# Tuning a nanobody against a Lacticaseibacillus DUF1659 protein

Our starting design is a 124-residue nanobody, and its target is a DUF1659 domain-containing protein from Lacticaseibacillus.

Target: MSRNITSQTIVYTLTDPENEAFKQVRRMNNVDPDAKDEELLAIGQAFAKLYPNAALTSTVLQQQAAIVA

Starting nanobody: QVQLQESGGGLVQPGGSLRLSCAASGRISSLDLDGWFRQAPGKGREFVASIITIGGFIDYTDSVKGRFTISRDNAKNTMYLQMNNLKPEDTATYYCARVDIEISGRGVYLELHWGQGTQVTVSS

Backbone model:
Amino acid sequence: MSRNITSQTIVYTLTDPENEAFKQVRRMNNVDPDAKDEELLAIGQAFAKLYPNAALTSTVLQQQAAIVA
Amino acid sequence: QVQLQESGGGLVQPGGSLRLSCAASGRISSLDLDGWFRQAPGKGREFVASIITIGGFIDYTDSVKGRFTISRDNAKNTMYLQMNNLKPEDTATYYCARVDIEISGRGVYLELHWGQGTQVTVSS
């Protein structure tokens, strides 16, 4: 049995420790399967940089796969 | 040093269109995050759209999906925002932003740049 990855999506969550109402979720669909984790984290950190006090608090890679016998 | 200059703002009637440009001076990095933000009077700066130079990944805030299109011309080092079917609630100062991303053996370095803003007013 094996898994064939059919799609990848990464979901970033940004929060502000000084503003509990602030929450931004950024989703990137069709992520290149060859993308390195460091690159994906750096992109999430870049999204956080766009806001004065935001922090990247979650980075989730979601994969869809077919199970093949 | 990177500097960003917006253009293309103006006054337009509801349902109209505008195209904003953001020209960057300086060298194109191998990986950066470009975006548009907007700020209406009395409100905070709101994310509108972003594009990543390599891979071309694009994201929009929900209120502009289907109406706005972000794009980038890498040869001109210029980002665009095509705004169609404009509504009064789109009235704001629009800012372009870039985060340069450098990944090395010593770590990840991020440098944020903002443009000065261009006014978009949607009114009859």
């Amino acid at each position: 049995m094996s898994r064939n990855i059919t799609s990848q999506t990464i979901v970033y969550t940004l929060t502000d420790p000084e503003n509990e109402a602030f929450k931004q979720v950024r989703r990137m669909n069709n992520v290149d399967p060859d993308a390195k984790d460091e690159e994906l984290l750096a992109i999430g950190q870049a999204f956080a940089k766009l806001y004065p006090n935001a922090a990247l608090t979650s980075t989730v890679l979601q994969q869809q796969a077919a199970i093949v016998a | 040093q990177v500097q960003l200059q917006e253009s293309g703002g103006g006054l337009v009637q509801p349902g109209g269109s505008l195209r904003l440009s953001c020209a960057a001076s300086g060298r194109i990095s191998s990986l950066d995050l470009d975006g548009w933000f907007r700020q209406a009077p009395g409100k905070g700066r709101e994310f509108v759209a972003s594009i990543i130079t390599i891979g071309g990944f694009i994201d929009y805030t929900d209120s502009v999906k289907g109406r706005f299109t972000i794009s980038r011309d890498n040869a001109k080092n210029t980002m665009y925002l095509q705004m169609n079917n404009l509504k009064p609630e789109d009235t704001a100062t629009y800012y372009c932003a870039r985060v340069d991303i450098e990944i090395s053996g010593r770590g990840v370095y991020l440098e944020l740049h903002w443009g000065q803003g261009t006014q978009v007013t949607v009114s009859s």

Every structure and outcome here is a computed prediction rather than a measurement. Residues are numbered sequentially along each chain, without an antibody numbering scheme.

The nanobody lies against a target helix running from E38 to L50, covering it with L33 in CDR1, framework F37 and several hydrophobic CDR3 side chains. CDR2 reaches a neighbouring strand and loop, where its D59 forms a salt bridge with the target's R26. Each round is built on, and compared with, the best design so far: the baseline.

## Round 1: L33->R and S50->Y

The nanobody's L33 rests against the target's A46, F47 and L50, while S50 in CDR2 only grazes target F47. Do arginine and tyrosine here favour or disfavour binding?

They are predicted to disfavour it strongly, and no reliable pose emerges. A charge on this hydrophobic patch is probably costly, though tyrosine's bulk could also contribute.

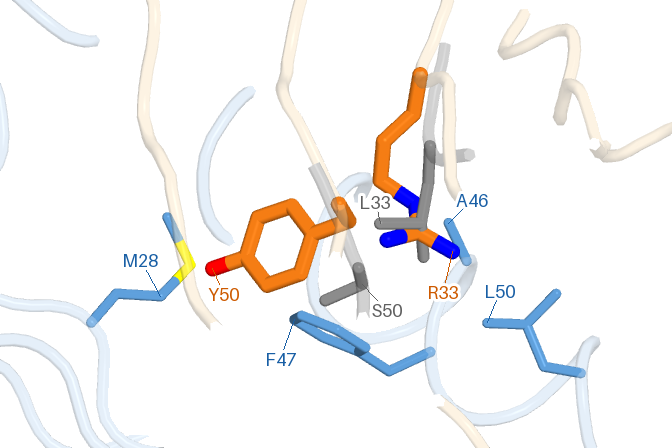
L33->R and S50->Y near target M28, A46, F47 and L50, with old side chains gray, new ones orange and target residues blue. Each close-up shows one of several predicted models, with close polar atoms joined by dashes; only those that persist from model to model count as bonds in the text.

## Round 2: V99->M and L110->M

In CDR3, V99 touches target A46, K49 and L50, and L110 touches Q45 and A46. Does a variant with methionine at both positions lose affinity?

Yes, predicted affinity falls sharply, and its placement is uncertain. Methionine is still hydrophobic, so the helix may prefer branched, less flexible side chains.

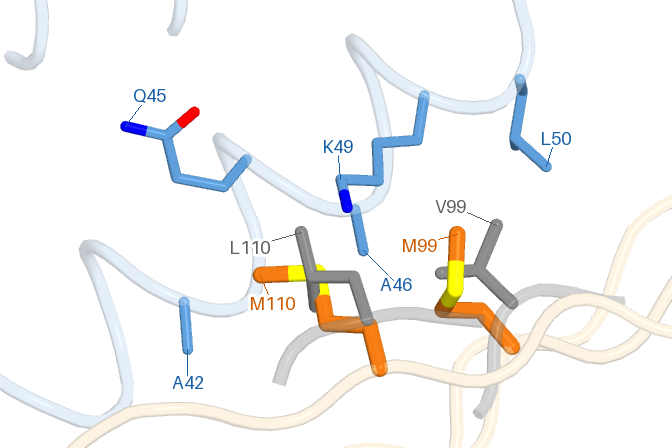
V99->M and L110->M beside target A42, Q45, A46, K49 and L50.

## Round 3: F57->P and I101->W

CDR2's F57 meets target M28, N30 and V31, and CDR3's I101 meets A42, I43 and A46. With proline and tryptophan, does the nanobody bind less well than the baseline?

Yes, far less well in the model, which cannot dock it convincingly. Proline may distort CDR2, or tryptophan may be too large to lie against the helix.

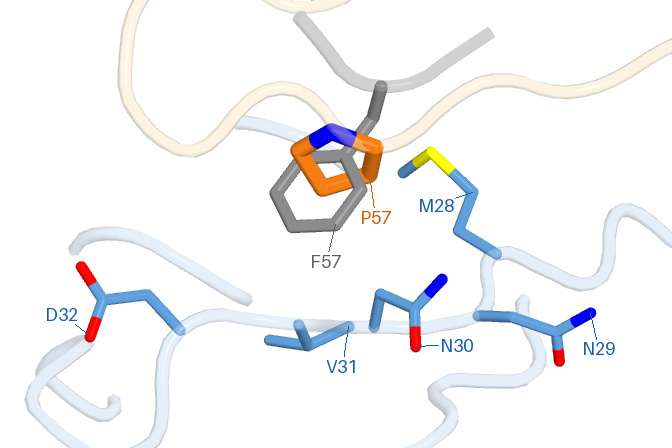
F57->P beside target M28, N29, N30, V31 and D32.

## Round 4: L33->E, D59->S and I103->T

L33 covers the hydrophobic patch, D59 pairs with target R26, and CDR3's I103 lies along target E38, E39 and A42. What happens if all three change?

Predicted binding gets much weaker, with no dependable pose. Losing the salt bridge while making hydrophobic positions polar offers several possible causes.

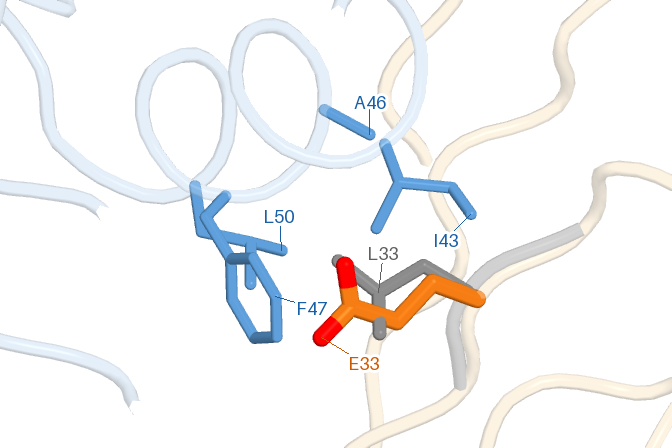
L33->E, laid onto the earlier design's pose, with target I43, A46, F47 and L50.

## Round 5: I52->V and S104->V

CDR2's I52 touches target M28 and I43, while CDR3's S104 has no lasting contact. Does valine at both leave binding intact?

Yes, and it is predicted to improve it, so this becomes the baseline. V52 keeps I43 but loses M28, and V104 stays off the target. The nanobody's L31 and I54 now reach target E39, and F57 reaches I43, although L33 leaves target L50. The smaller V52 may let the loops settle differently, but V104 could matter indirectly.

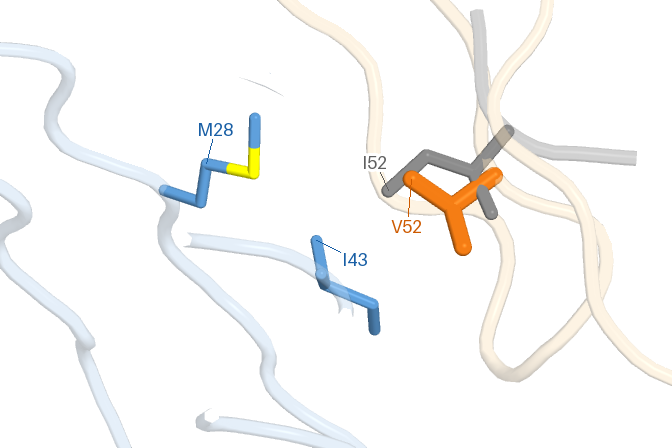
I52->V with target M28 and I43.

## Round 6: L33->S and L112->I

L33 now sits against target A46 and F47, and CDR3's L112 against K49. Do serine and isoleucine favour or disfavour binding?

The prediction is heavily against them, and the complex is poorly defined. Serine probably leaves the hydrophobic patch uncovered, though the reshaped residue 112 may play a part.

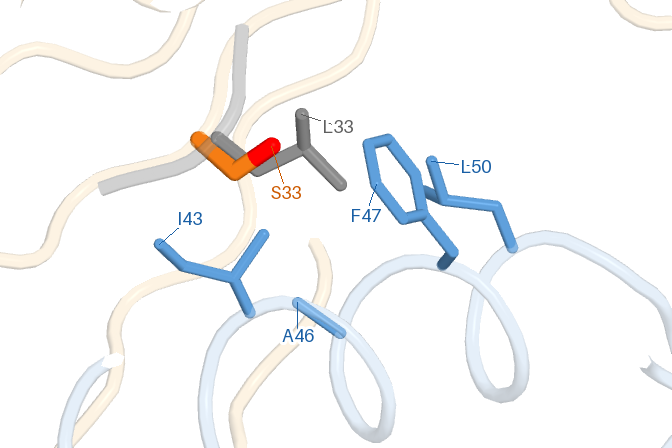
L33->S near target I43, A46, F47 and L50.

## Round 7: L33->K, S50->T and V99->F

The nanobody's L33 and S50 both touch target F47, and V99 touches target A46 and L50. Does this triple variant lose affinity?

Yes, the computed loss is large, and no trustworthy pose remains. Lysine brings charge to a nonpolar surface, while the other substitutions may crowd it.

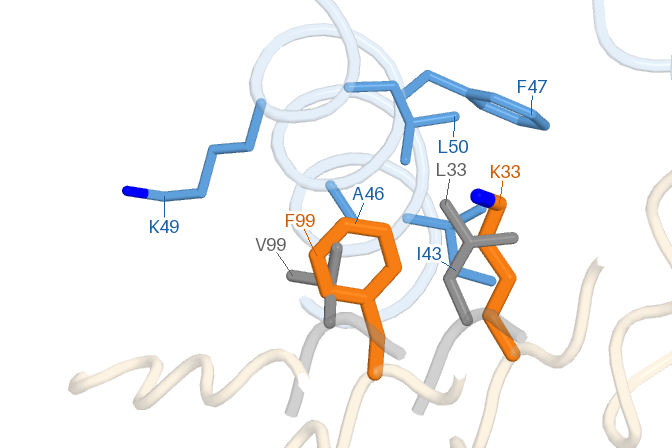
L33->K and V99->F among target I43, A46, F47, K49 and L50.

## Round 8: L33->I and I103->T

L33 contacts target A46 and F47, and I103 contacts E38, E39 and A42. With isoleucine and threonine, does the nanobody bind less well than the baseline?

Yes, it is expected to bind far less well, and its position is unresolved. Isoleucine branches closer to the backbone than leucine and may fit poorly, or threonine may give up useful packing.

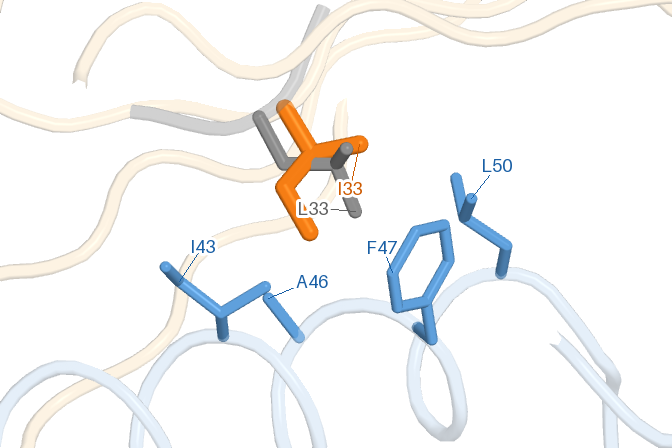
L33->I beside target I43, A46, F47 and L50.

## Round 9: F57->L and D59->H

F57 now spans target M28, V31, L40 and I43, and D59 holds its salt bridge to R26. What happens if we go with leucine and histidine?

Predicted binding improves, and both substitutions enter the baseline. L57 retains only target V31, while H59 lies against R26 and M28 and hydrogen-bonds to the backbone of R27. These strand contacts may compensate for the salt bridge, but neither substitution can be credited alone.

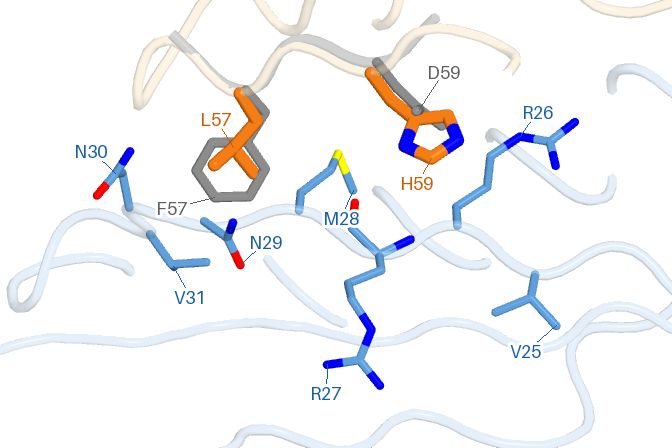
F57->L and D59->H along target V25 through V31.

## Round 10: L33->M and I101->M

L33 touches target A46 and F47, and I101 touches A42, I43 and A46. Do methionines here leave binding intact?

No, modelled binding is badly impaired, without a credible pose. As in round 2, hydrophobicity alone seems insufficient on this helix.

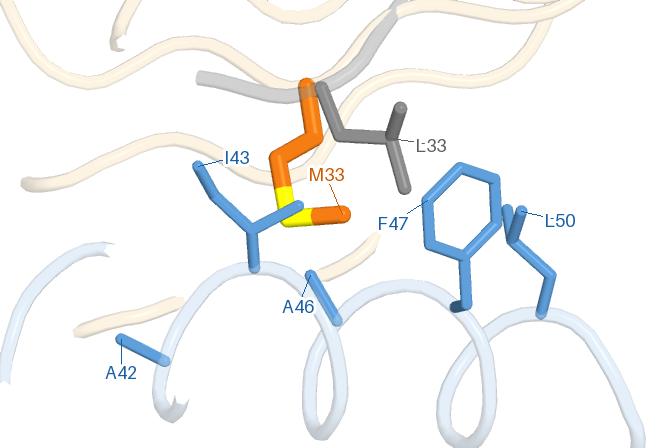
L33->M, laid onto the earlier design's pose, with target A42, I43, A46, F47 and L50.

## Round 11: L33->Y and V99->I

L33 and V99 share target A46, with V99 also reaching K49 and L50. Do tyrosine and isoleucine favour or disfavour binding?

They markedly disfavour predicted binding and leave the docking uncertain. Both are larger, and the space around A46 may be too tight.

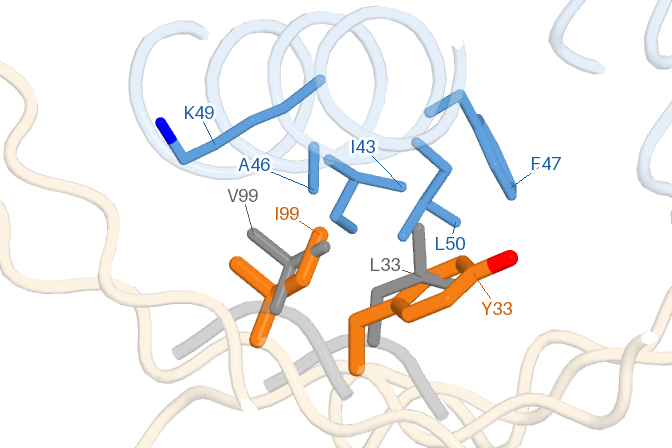
L33->Y and V99->I near target I43, A46, F47, K49 and L50.

## Round 12: L31->F, T53->E and H59->D

CDR1's L31 touches target E39 and I43, CDR2's T53 has no stable contact, and H59 engages R26, R27 and M28. Does this variant lose affinity?

No, it gains predicted affinity and becomes the baseline. F31 adds target A42, which I101 relinquishes, and E53 makes no steady contact. D59 restores the R26 salt bridge and keeps M28. The nanobody's G55 gains a backbone-to-backbone hydrogen bond with target D32, and L57 reaches I43. The ring's broader coverage and the recovered charge pair are both plausible contributors.

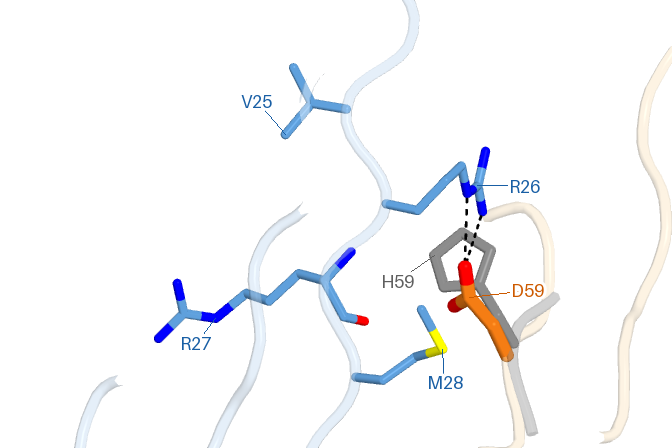
H59->D beside target V25, R26, R27 and M28.

## Round 13: L33->R and D59->T

L33 again touches target A46, F47 and L50, while D59 engages R26 and M28. With arginine and threonine, does the nanobody bind less well than the baseline?

Yes, much less well by prediction, with no settled pose. Arginine probably suits the patch poorly, and threonine cannot form the salt bridge.

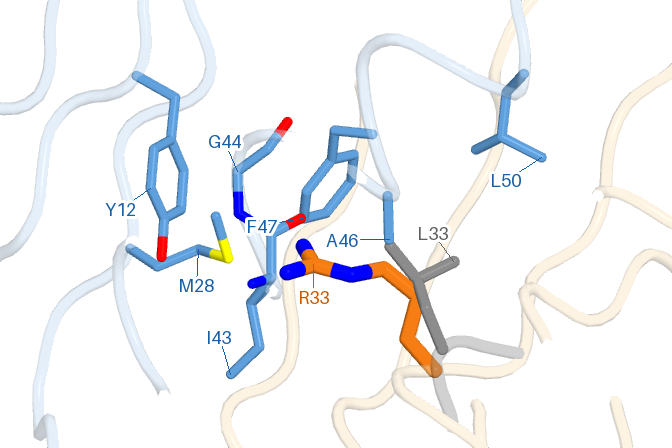
L33->R, laid onto the earlier design's pose, with target Y12, M28, I43, G44, A46, F47 and L50.

## Round 14: D34->E, I54->V and L112->A

CDR1's D34 has no regular contact, CDR2's I54 touches target E39, and L112 touches K49. What happens with these three substitutions?

Predicted binding is roughly unchanged, so the baseline stays. E34 remains off the target, V54 keeps E39, and A112 only brushes K49, while L57 picks up target I10 and Y12. These positions seem tolerant, although gains and losses could be cancelling.

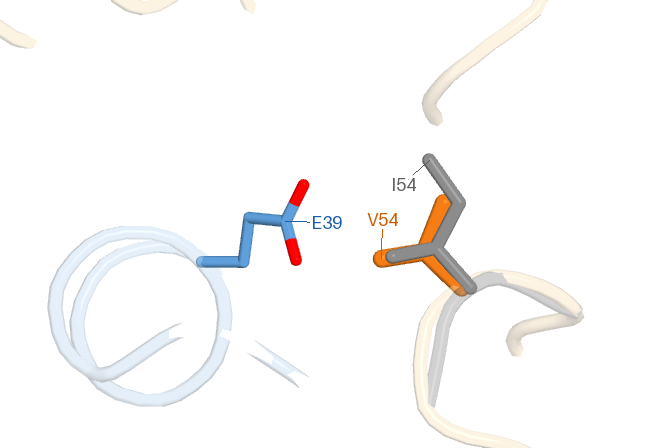
I54->V beside target E39.

## Round 15: L33->I, D59->Y and V99->A

L33 and V99 both meet target A46 and L50, and D59 meets R26 and M28. Does changing all three leave binding intact?

No, it severely impairs predicted binding, and the pose is unreliable. Altered packing on the helix, the missing charge pair or both could be responsible.

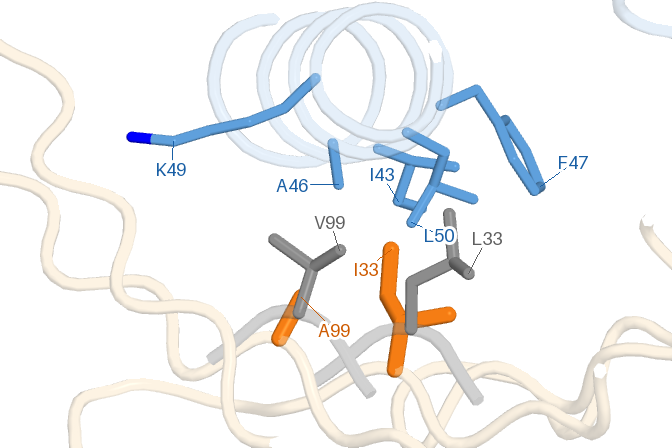
L33->I and V99->A near target I43, A46, F47, K49 and L50.

## Round 16: F31->N and G55->S

The nanobody's F31 covers target E39, A42 and I43, and G55 bonds to the backbone of D32. Do asparagine and serine favour or disfavour binding?

They are predicted to disfavour it strongly. S55 keeps the hydrogen bond, but N31 holds no steady contact. I54 loses target E39 and L110 loses K49, though I101 regains A42. Losing the ring is the likelier cause, but serine could also strain the loop.

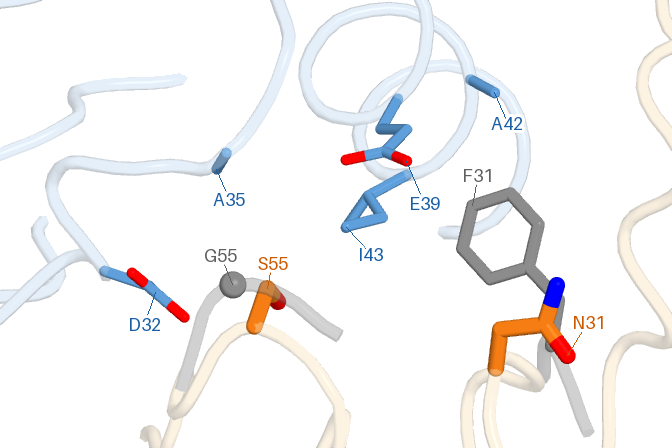
F31->N and G55->S with target D32, A35, E39, A42 and I43.

## What this target wants

The best design comes from round 12 and carries L31->F, I52->V, T53->E, F57->L and S104->V. It has a confidently modelled interface and is predicted to bind far better than the start.

Final nanobody: QVQLQESGGGLVQPGGSLRLSCAASGRISSFDLDGWFRQAPGKGREFVASIVEIGGLIDYTDSVKGRFTISRDNAKNTMYLQMNNLKPEDTATYYCARVDIEIVGRGVYLELHWGQGTQVTVSS

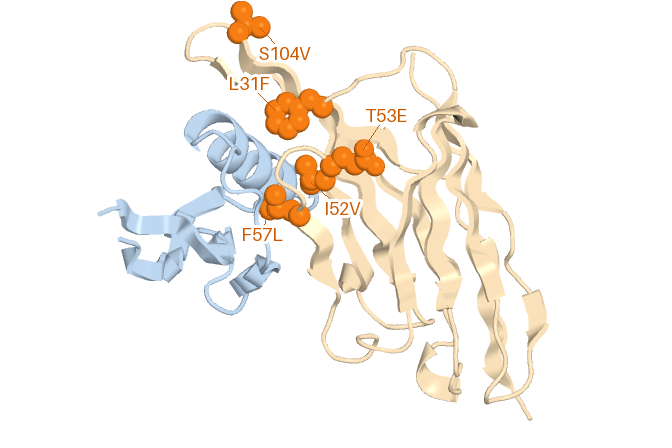
The final complex, with the target pale blue, the nanobody pale orange and side chains that differ from the start as orange spheres.

The predictions favour close-fitting hydrophobic coverage of the target helix. The nanobody's L33 and V99 sit around target A46 and L50, with I101, I103 and L110 extending the coverage and framework F37 meeting target L50 and Y51. Every variant altering position 33, 99, 101, 103 or 110 fares far worse, even with conservative replacements, although none is changed alone.

Near target I43, the favoured combination is aromatic F31 with compact V52 and L57. At the strand, the best design pairs D59 with target R26, though histidine also appears in an improved design. Nanobody positions 34, 54 and 112 seem to accept some variation.

The predictions argue against charge, extra bulk or reshaped side chains over target A46, F47 and L50, and against a small polar residue at nanobody position 31.